The starting design was a 115-residue nanobody that sat against the strands of a DUF6504 domain-containing protein from an unclassified Austwickia, using its framework as well as all three CDRs.

Starting nanobody: QVQLQESGGGLVQAGGSLRLSCAASGSVSSRNYMTWYRQAPGKQREWVATMSKSGSKNYASSVEGRFTLSRDNAKNTVYLQMNSLKPEDTAVYYCNLLQNKEMYWGQGTQVTVSS

Target, possibly one domain of the full protein: MRCMNEPIAVVLDEDVPVAFTWRGRSYVVREVLDHWRERRAWWRTALEAGDLVAEDLEERVWRVAASPGRALATGVYDLGRSRAWRLVRIAD

Here is the predicted structure of the unmutated complex.
Amino acid sequence: MRCMNEPIAVVLDEDVPVAFTWRGRSYVVREVLDHWRERRAWWRTALEAGDLVAEDLEERVWRVAASPGRALATGVYDLGRSRAWRLVRIAD
Amino acid sequence: QVQLQESGGGLVQAGGSLRLSCAASGSVSSRNYMTWYRQAPGKQREWVATMSKSGSKNYASSVEGRFTLSRDNAKNTVYLQMNSLKPEDTAVYYCNLLQNKEMYWGQGTQVTVSS
Repeated sequence: MRCMNEPIAVVLDEDVPVAFTWRGRSYVVREVLDHWRERRAWWRTALEAGDLVAEDLEERVWRVAASPGRALATGVYDLGRSRAWRLVRIAD
Repeated sequence: QVQLQESGGGLVQAGGSLRLSCAASGSVSSRNYMTWYRQAPGKQREWVATMSKSGSKNYASSVEGRFTLSRDNAKNTVYLQMNSLKPEDTAVYYCNLLQNKEMYWGQGTQVTVSS
């Protein structure tokens, strides 16, 4: 998996991702493979100083198989949500 | 199959308003997501706003407070009311429908905002 930190827009169905847009390209979620919570380590210092709330330090990660429209190739993407959605990782 | 037709684009002075329409025809599901995107010359396509199947509305921060989505379910049509237009809103606006894990695209409608 390649690490990323790029903004995305996500379309949700009852809090589950069904599509996302990244770098101007739209991807349809074909399957949700897993989801979990991760701590964002770079935020730890700001929390210790009292600048952030706990939800700012955790993000819910969704691992999805997705492809752009009718493309045959399906990739695996980790979509992270905290206050905003971002692309966290891409499978090679 | 689904066909989308955008309309309502045109030339307008900064501060003006336009209303875009996206009419869907064909095998349209009641459980769909209708999204507006835009693409300015030399730039990547940008998400603008989405109407979820539940009727929930979400906007890009660059248009929040200026653009408003509405829907006429009887006509399978979503509207994008664009107020307080700025030159940076100049783009081809594309309608997208997501249903049954398939995306359908319109041909786009040009919006030009002159200073």

All structures and binding effects here were computed rather than measured, and may be mistaken. Numbering is sequential along each chain, not an antibody scheme.

The binder's Tyr33 and Thr50 rested on target Val11, and its Lys53 formed a salt bridge with target Asp13. Framework residues Tyr37, Gln44, Arg45 and Trp47 together covered target Ala9, Thr21, Arg23, Gly24 and Ser26. In CDR3, Leu98 and Met103 lay on target Val28, while Lys101 reached target Arg30. Each candidate was built on, and compared with, the best design so far, called the template.

The first candidate was Thr50Gln+Tyr104Leu. Thr50 in CDR2 had touched target Val11, while Tyr104 in CDR3 had no stable contact. The pair was likely a major setback. No reliable complex emerged, so crowding at Val11 by the longer, polar glutamine is only a guess.

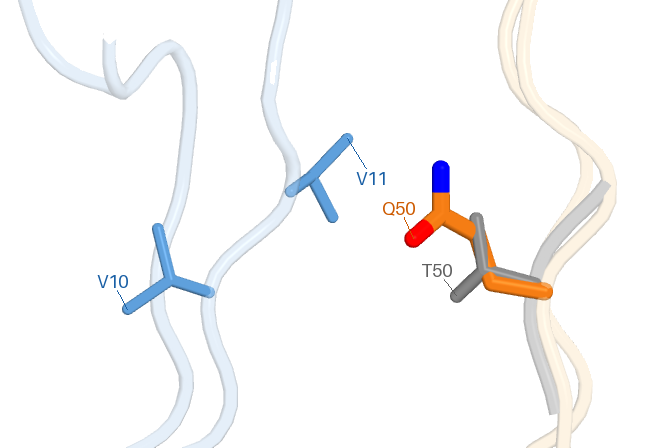
Thr50Gln is overlaid on the earlier pose near target Val10 and Val11, with the old side chain gray, the new one orange and target residues blue. In every panel, a dashed line is a polar contact in that particular model; the description keeps to bonds found in a majority of the models.

Tyr33Thr+Thr50Arg+Lys101Asp changed the CDR1 ring covering target Val11, Asp13 and Val18, the threonine on Val11, and the lysine whose backbone bonded to target Arg30. Placed in the template, it shifted predicted binding sharply for the worse, leaving no dependable pose. Losing the ring or putting a charge against a valine could each have hurt.

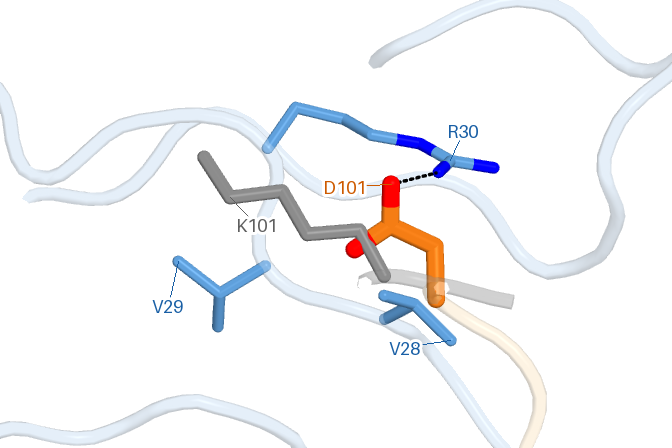
Lys101Asp is shown beside target Val28, Val29 and Arg30.

Met103Ile altered just the CDR3 residue lying on target Ser26 and Val28. Its binding outlook was likely very negative, and the nanobody could not be placed with confidence. Isoleucine is hydrophobic too, but it branches near the backbone and may lack the reach to lie across this strand.

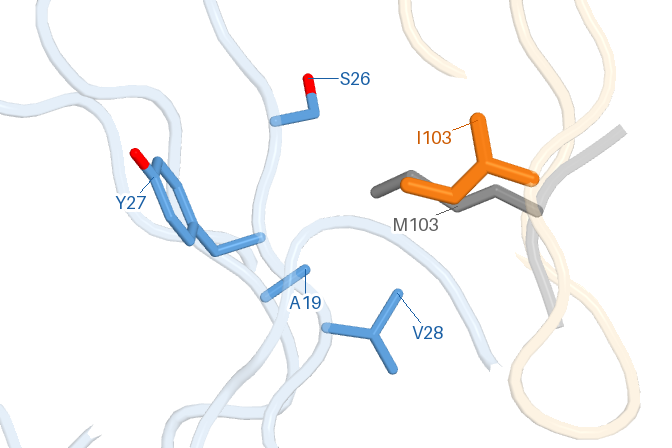
Met103Ile is shown with target Ala19, Ser26, Tyr27 and Val28.

Glu102Trp replaced a CDR3 glutamate that only grazed target Arg70. When it was introduced, the modelled complex was much weaker, with no settled arrangement. An acid near that arginine may have mattered more than the light contact suggested, or the bulky indole may have disturbed the loop.

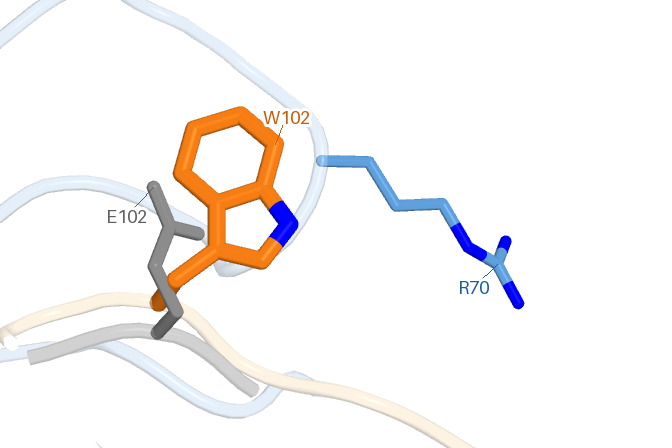
Glu102Trp is shown near target Arg70.

Tyr33Gly+Ser52Arg+Lys101Arg changed the ring on target Val11, Asp13 and Val18, a CDR2 serine brushing target Leu12, and the lysine at target Arg30. Introduced into this binder, the set was a severe setback for predicted binding. No trustworthy pose remained. Glycine would remove packing and arginine at 52 would add considerable bulk, but their effects could not be separated.

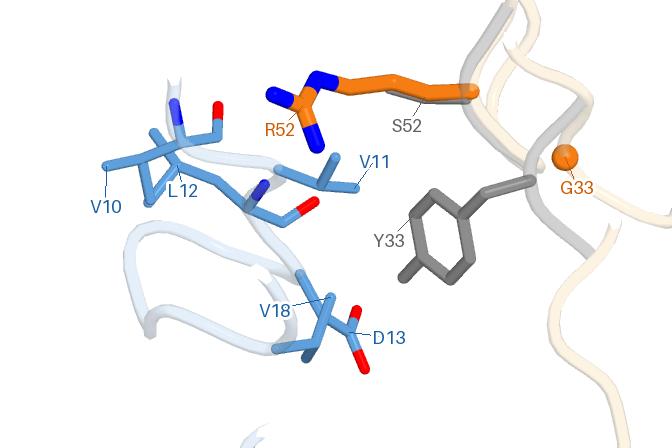
Ser52Arg and Tyr33Gly are overlaid on the earlier pose, near target Val11, Leu12, Asp13 and Val18.

Asn58Asp edited a CDR2 position with no lasting target contact. With it, the binder was expected to bind more avidly, and this became the template. The aspartate made no stable contact either, so the contacts did not explain the gain.

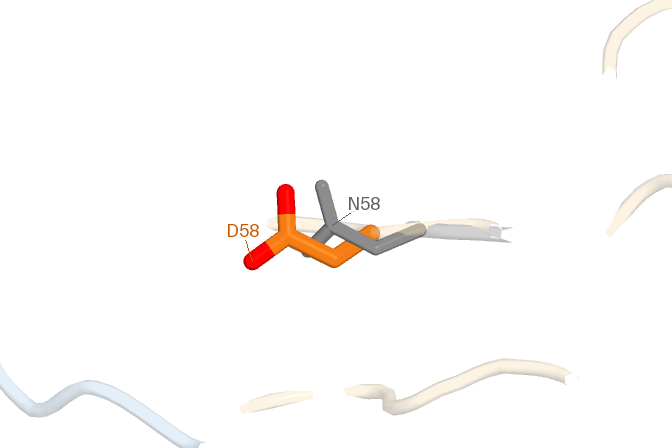
Asn58Asp is shown with no target residue close enough to draw.

Next came Tyr33His+Lys57Leu. In the template, Tyr33 covered target Val11, Asp13 and Val18 and hydrogen-bonded to Asp13, while Lys57 in CDR2 had no regular partner. The pair was likely an improvement, and both edits were kept. His33 stayed on Asp13 and Val18, and Leu57 remained unengaged. Elsewhere, binder Ser52 gained packing and a hydrogen bond with target Asp13, binder Arg45 bonded to target Ser26, and binder Tyr37 lost its hold on target Thr21 and Ser26. The smaller ring may have let the nanobody settle differently, though neither edit was tested alone.

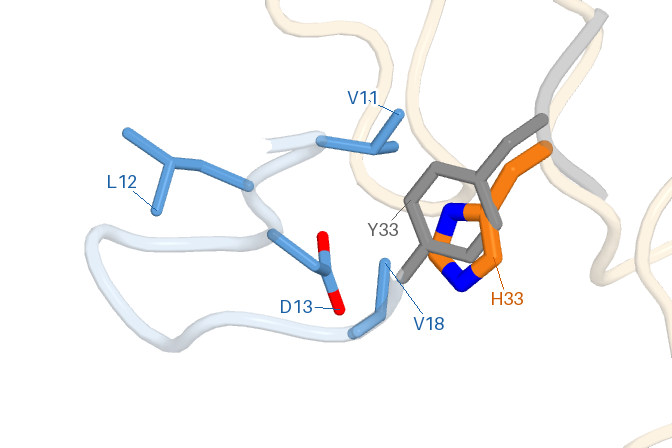
Tyr33His is shown with target Val11, Leu12, Asp13 and Val18.

Ser52Gln+Ser54Thr+Leu98Arg changed two CDR2 serines hydrogen-bonded to target Asp13 and a leucine resting on target Val18 and Val28. In the template, these edits moved computed binding far in the unfavorable direction, and no credible pose was found. Placing arginine against two valines is a plausible cause, as is disturbing the serines' bonds.

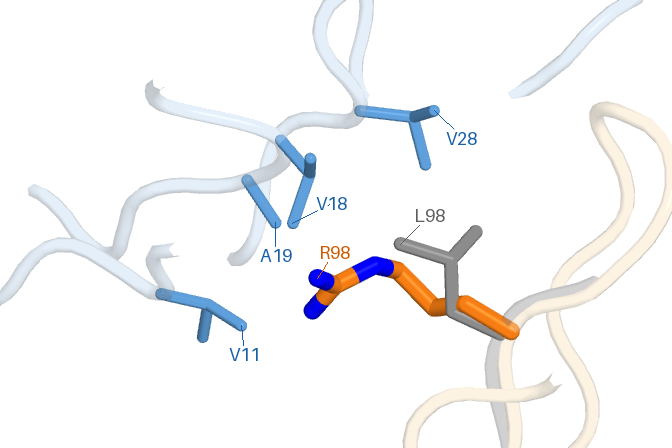
Leu98Arg is overlaid on the earlier pose among target Val11, Val18, Ala19 and Val28.

Lys53Arg+Leu98Phe kept the charge of the lysine paired with target Asp13 and the hydrophobicity of the leucine on target Val18 and Val28. The predicted outlook was strongly negative, with the binding mode unresolved. Both replacements are larger, so fit may have mattered as much as chemical class at one or both sites.

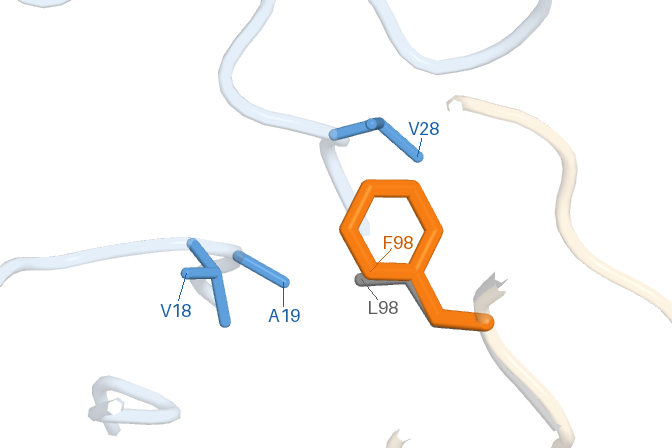
Leu98Phe is overlaid on the earlier pose beside target Val18, Ala19 and Val28.

Thr35Ser+Ser56Asn+Met103Phe involved a CDR1 threonine skimming target Val11, a CDR2 serine without a steady partner, and the methionine on target Ser26 and Val28. Once these went in, the modelled complex was tighter, and all three joined the template. Phe103 spread over target Ala19, Ser26, Tyr27 and Val28, Asn56 bonded to the backbone of target Glu14, and Ser35 still only skimmed Val11. Binder Ser54 gained a hydrogen bond to Glu14, while binder Arg45 lost one to the backbone of target Gly24. The flat ring's wider coverage and the new CDR2 bonds could both have contributed.

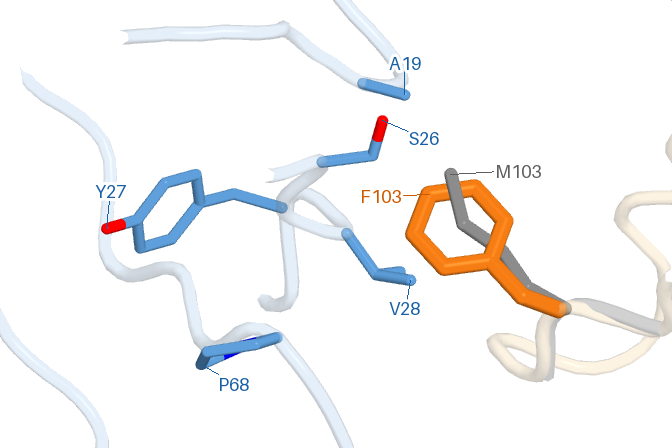
Met103Phe is shown with target Ala19, Ser26, Tyr27, Val28 and Pro68.

Ser35Gln lengthened the side chain that scarcely reached target Val11. In this binder it was a predicted setback. Gln35 did pack against Val11, but binder Asn56 lost its bond to the backbone of target Glu14. The extra bulk may have nudged CDR2 away, trading a useful contact for a lesser one.

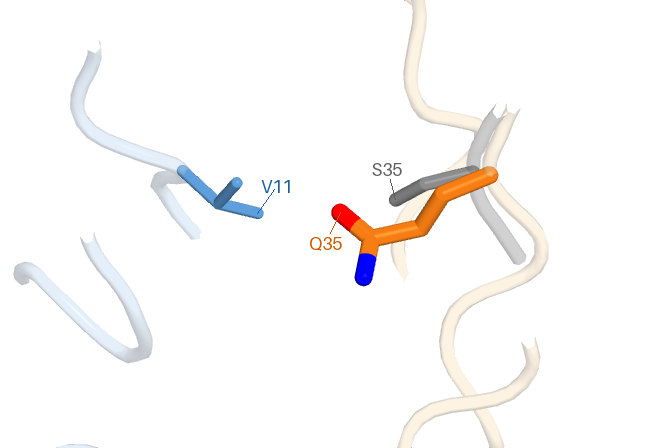
Ser35Gln is shown next to target Val11.

Thr50Tyr+Ser52His+Lys53Thr reworked CDR2, where Thr50 touched target Val11 and the other two met target Asp13. With these edits, the binder was expected to bind far less avidly. Tyr50 kept Val11, His52 bonded to the backbone of target Leu12, and Thr53 bonded to Asp13. Binder Arg31 gained salt bridges to target Asp13 and Glu14, and binder His33 reached Val11. However, binder Ser54 lost its bonds to Asp13, and binder Arg45 its bond to target Ser26. The new contacts apparently could not replace the serines' close grip on Asp13.

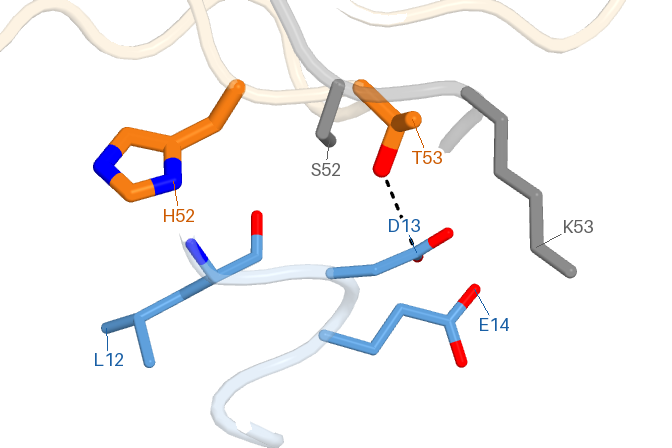
Ser52His and Lys53Thr are shown with target Leu12, Asp13 and Glu14.

His33Phe+Asp58Ala+Phe103Tyr changed the histidine on target Asp13 and Val18, an aspartate now just brushing target Leu12, and the ring over target Ala19 and Ser26 to Val28. This was likely a large step backward, and it yielded no reliable complex. Removing the previously beneficial Asp58 may have contributed, as may adding a hydroxyl to a packed ring.

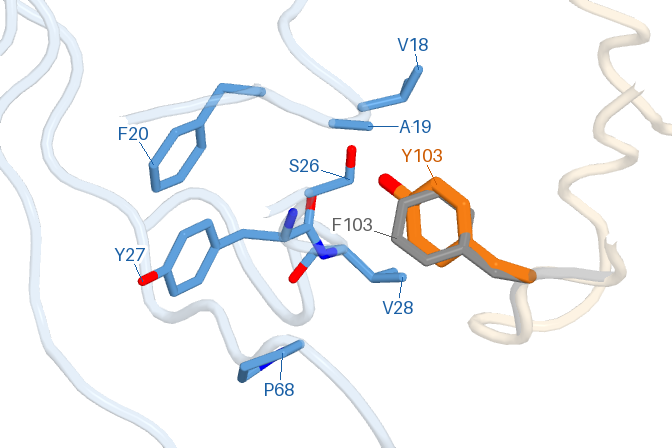
Phe103Tyr is overlaid on the earlier pose near target Ala19, Ser26, Tyr27, Val28 and Pro68.

Ser52Asp+Lys53Glu+Phe103Trp replaced two partners of target Asp13, along with that same ring. Placed in the template, it pushed predicted binding steeply down, without a convincing pose. Two acids facing target Asp13 and Glu14 would be expected to repel them, although tryptophan's size could also have counted.

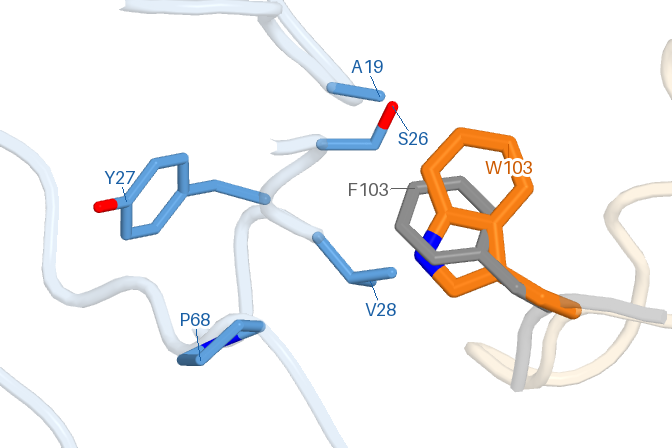
Phe103Trp is shown with target Ala19, Ser26, Tyr27, Val28 and Pro68.

Ser54Asn+Phe103Arg exchanged the serine bonded to target Asp13 and Glu14 and the phenylalanine on the target's Ala19 and Val28 patch. The binding outlook was likely much poorer, and the placement was uncertain. Asparagine may not have matched serine's bonding geometry, and arginine would bring charge to a largely nonpolar spot.

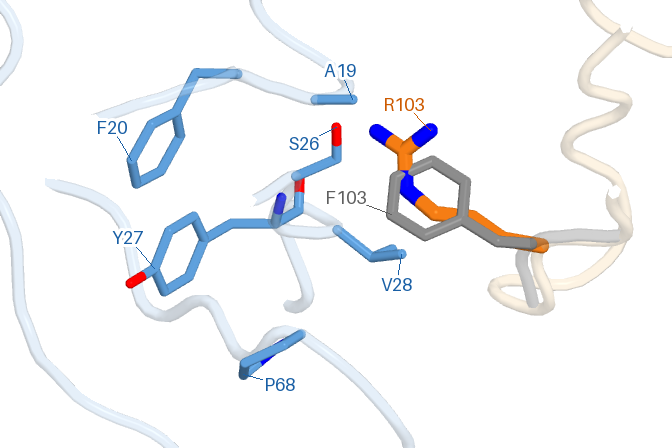
Phe103Arg is overlaid on the earlier pose beside target Ala19, Ser26, Tyr27, Val28 and Pro68.

Ser35Arg+Ser52Gly+Ser54Tyr swapped the serine near target Val11 and both serines holding target Asp13. When it was introduced, the computed complex was far weaker and had no well-defined pose. Losing both small hydroxyl side chains at Asp13 probably hurt, and arginine may have crowded position 35, as glutamine seemed to.

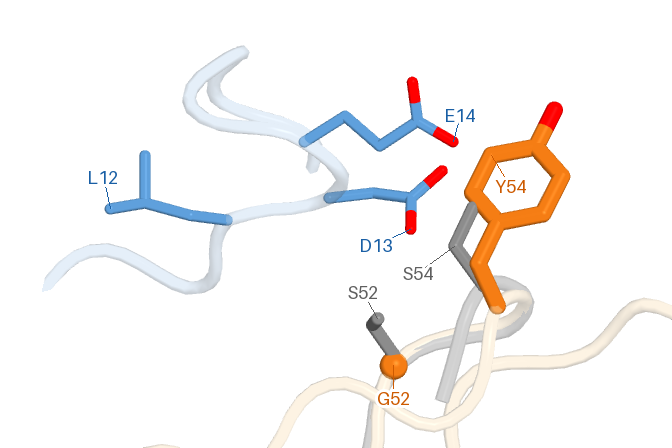
Ser54Tyr and Ser52Gly are overlaid on the earlier pose near target Leu12, Asp13 and Glu14.

Ser52Thr+Phe103Gly added a methyl group to a serine bonded to target Asp13 and removed the ring covering target Ala19 and Ser26 to Val28. Introduced into this binder, the pair was a heavy loss for predicted binding. There was no dependable pose to inspect. Uncovering that patch is a plausible explanation, but the threonine could have contributed.

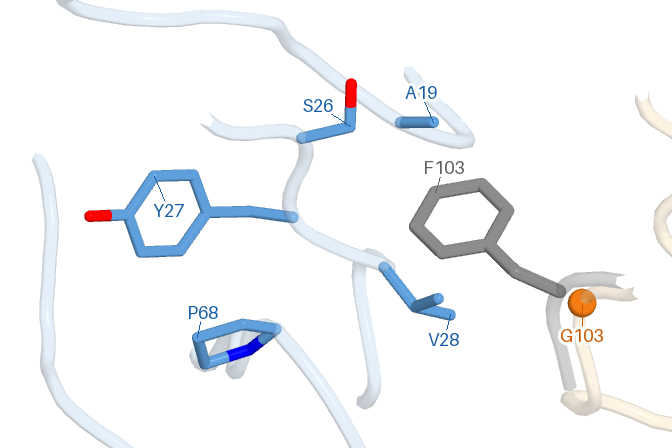
Phe103Gly is overlaid on the earlier pose with target Ala19, Ser26, Tyr27, Val28 and Pro68.

The best design overall carried Tyr33His+Thr35Ser+Ser56Asn+Lys57Leu+Asn58Asp+Met103Phe. It had a confidently modelled interface and was predicted to bind far better than the start.

Final nanobody: QVQLQESGGGLVQAGGSLRLSCAASGSVSSRNHMSWYRQAPGKQREWVATMSKSGNLDYASSVEGRFTLSRDNAKNTVYLQMNSLKPEDTAVYYCNLLQNKEFYWGQGTQVTVSS

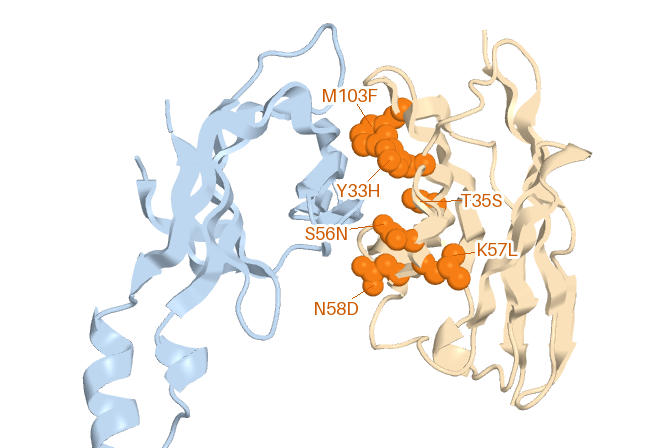
The whole final complex is shown with the target pale blue, the binder pale orange and the side chains that differ from the start as orange spheres.

The predictions favored a binder that met two different surfaces of this target. At acidic target Asp13 and Glu14, they favored compact hydrogen-bonding groups, namely binder Ser52, Ser54 and Asn56, with His33 and Lys53 packed alongside. On the strands around target Val18, Ala19 and Val28, they favored well-fitted hydrophobic side chains, namely binder Leu98 and Phe103.

Around those areas, binder Thr50 covered target Val11, binder Lys101 held target Val28 to Arg30, and binder Glu102 formed a salt bridge with target Arg70. Framework Gln44, Arg45 and Trp47 added support, and aspartate was preferred to asparagine at binder position 58 for no visible reason.

The clearest things to avoid, each predicted to hurt on its own, were isoleucine at binder position 103, tryptophan at 102 and, less severely, glutamine at 35. Combined edits also argued, more tentatively, against acids facing target Asp13, larger residues at binder positions 50, 52, 54 and 98, and charges on the hydrophobic patch.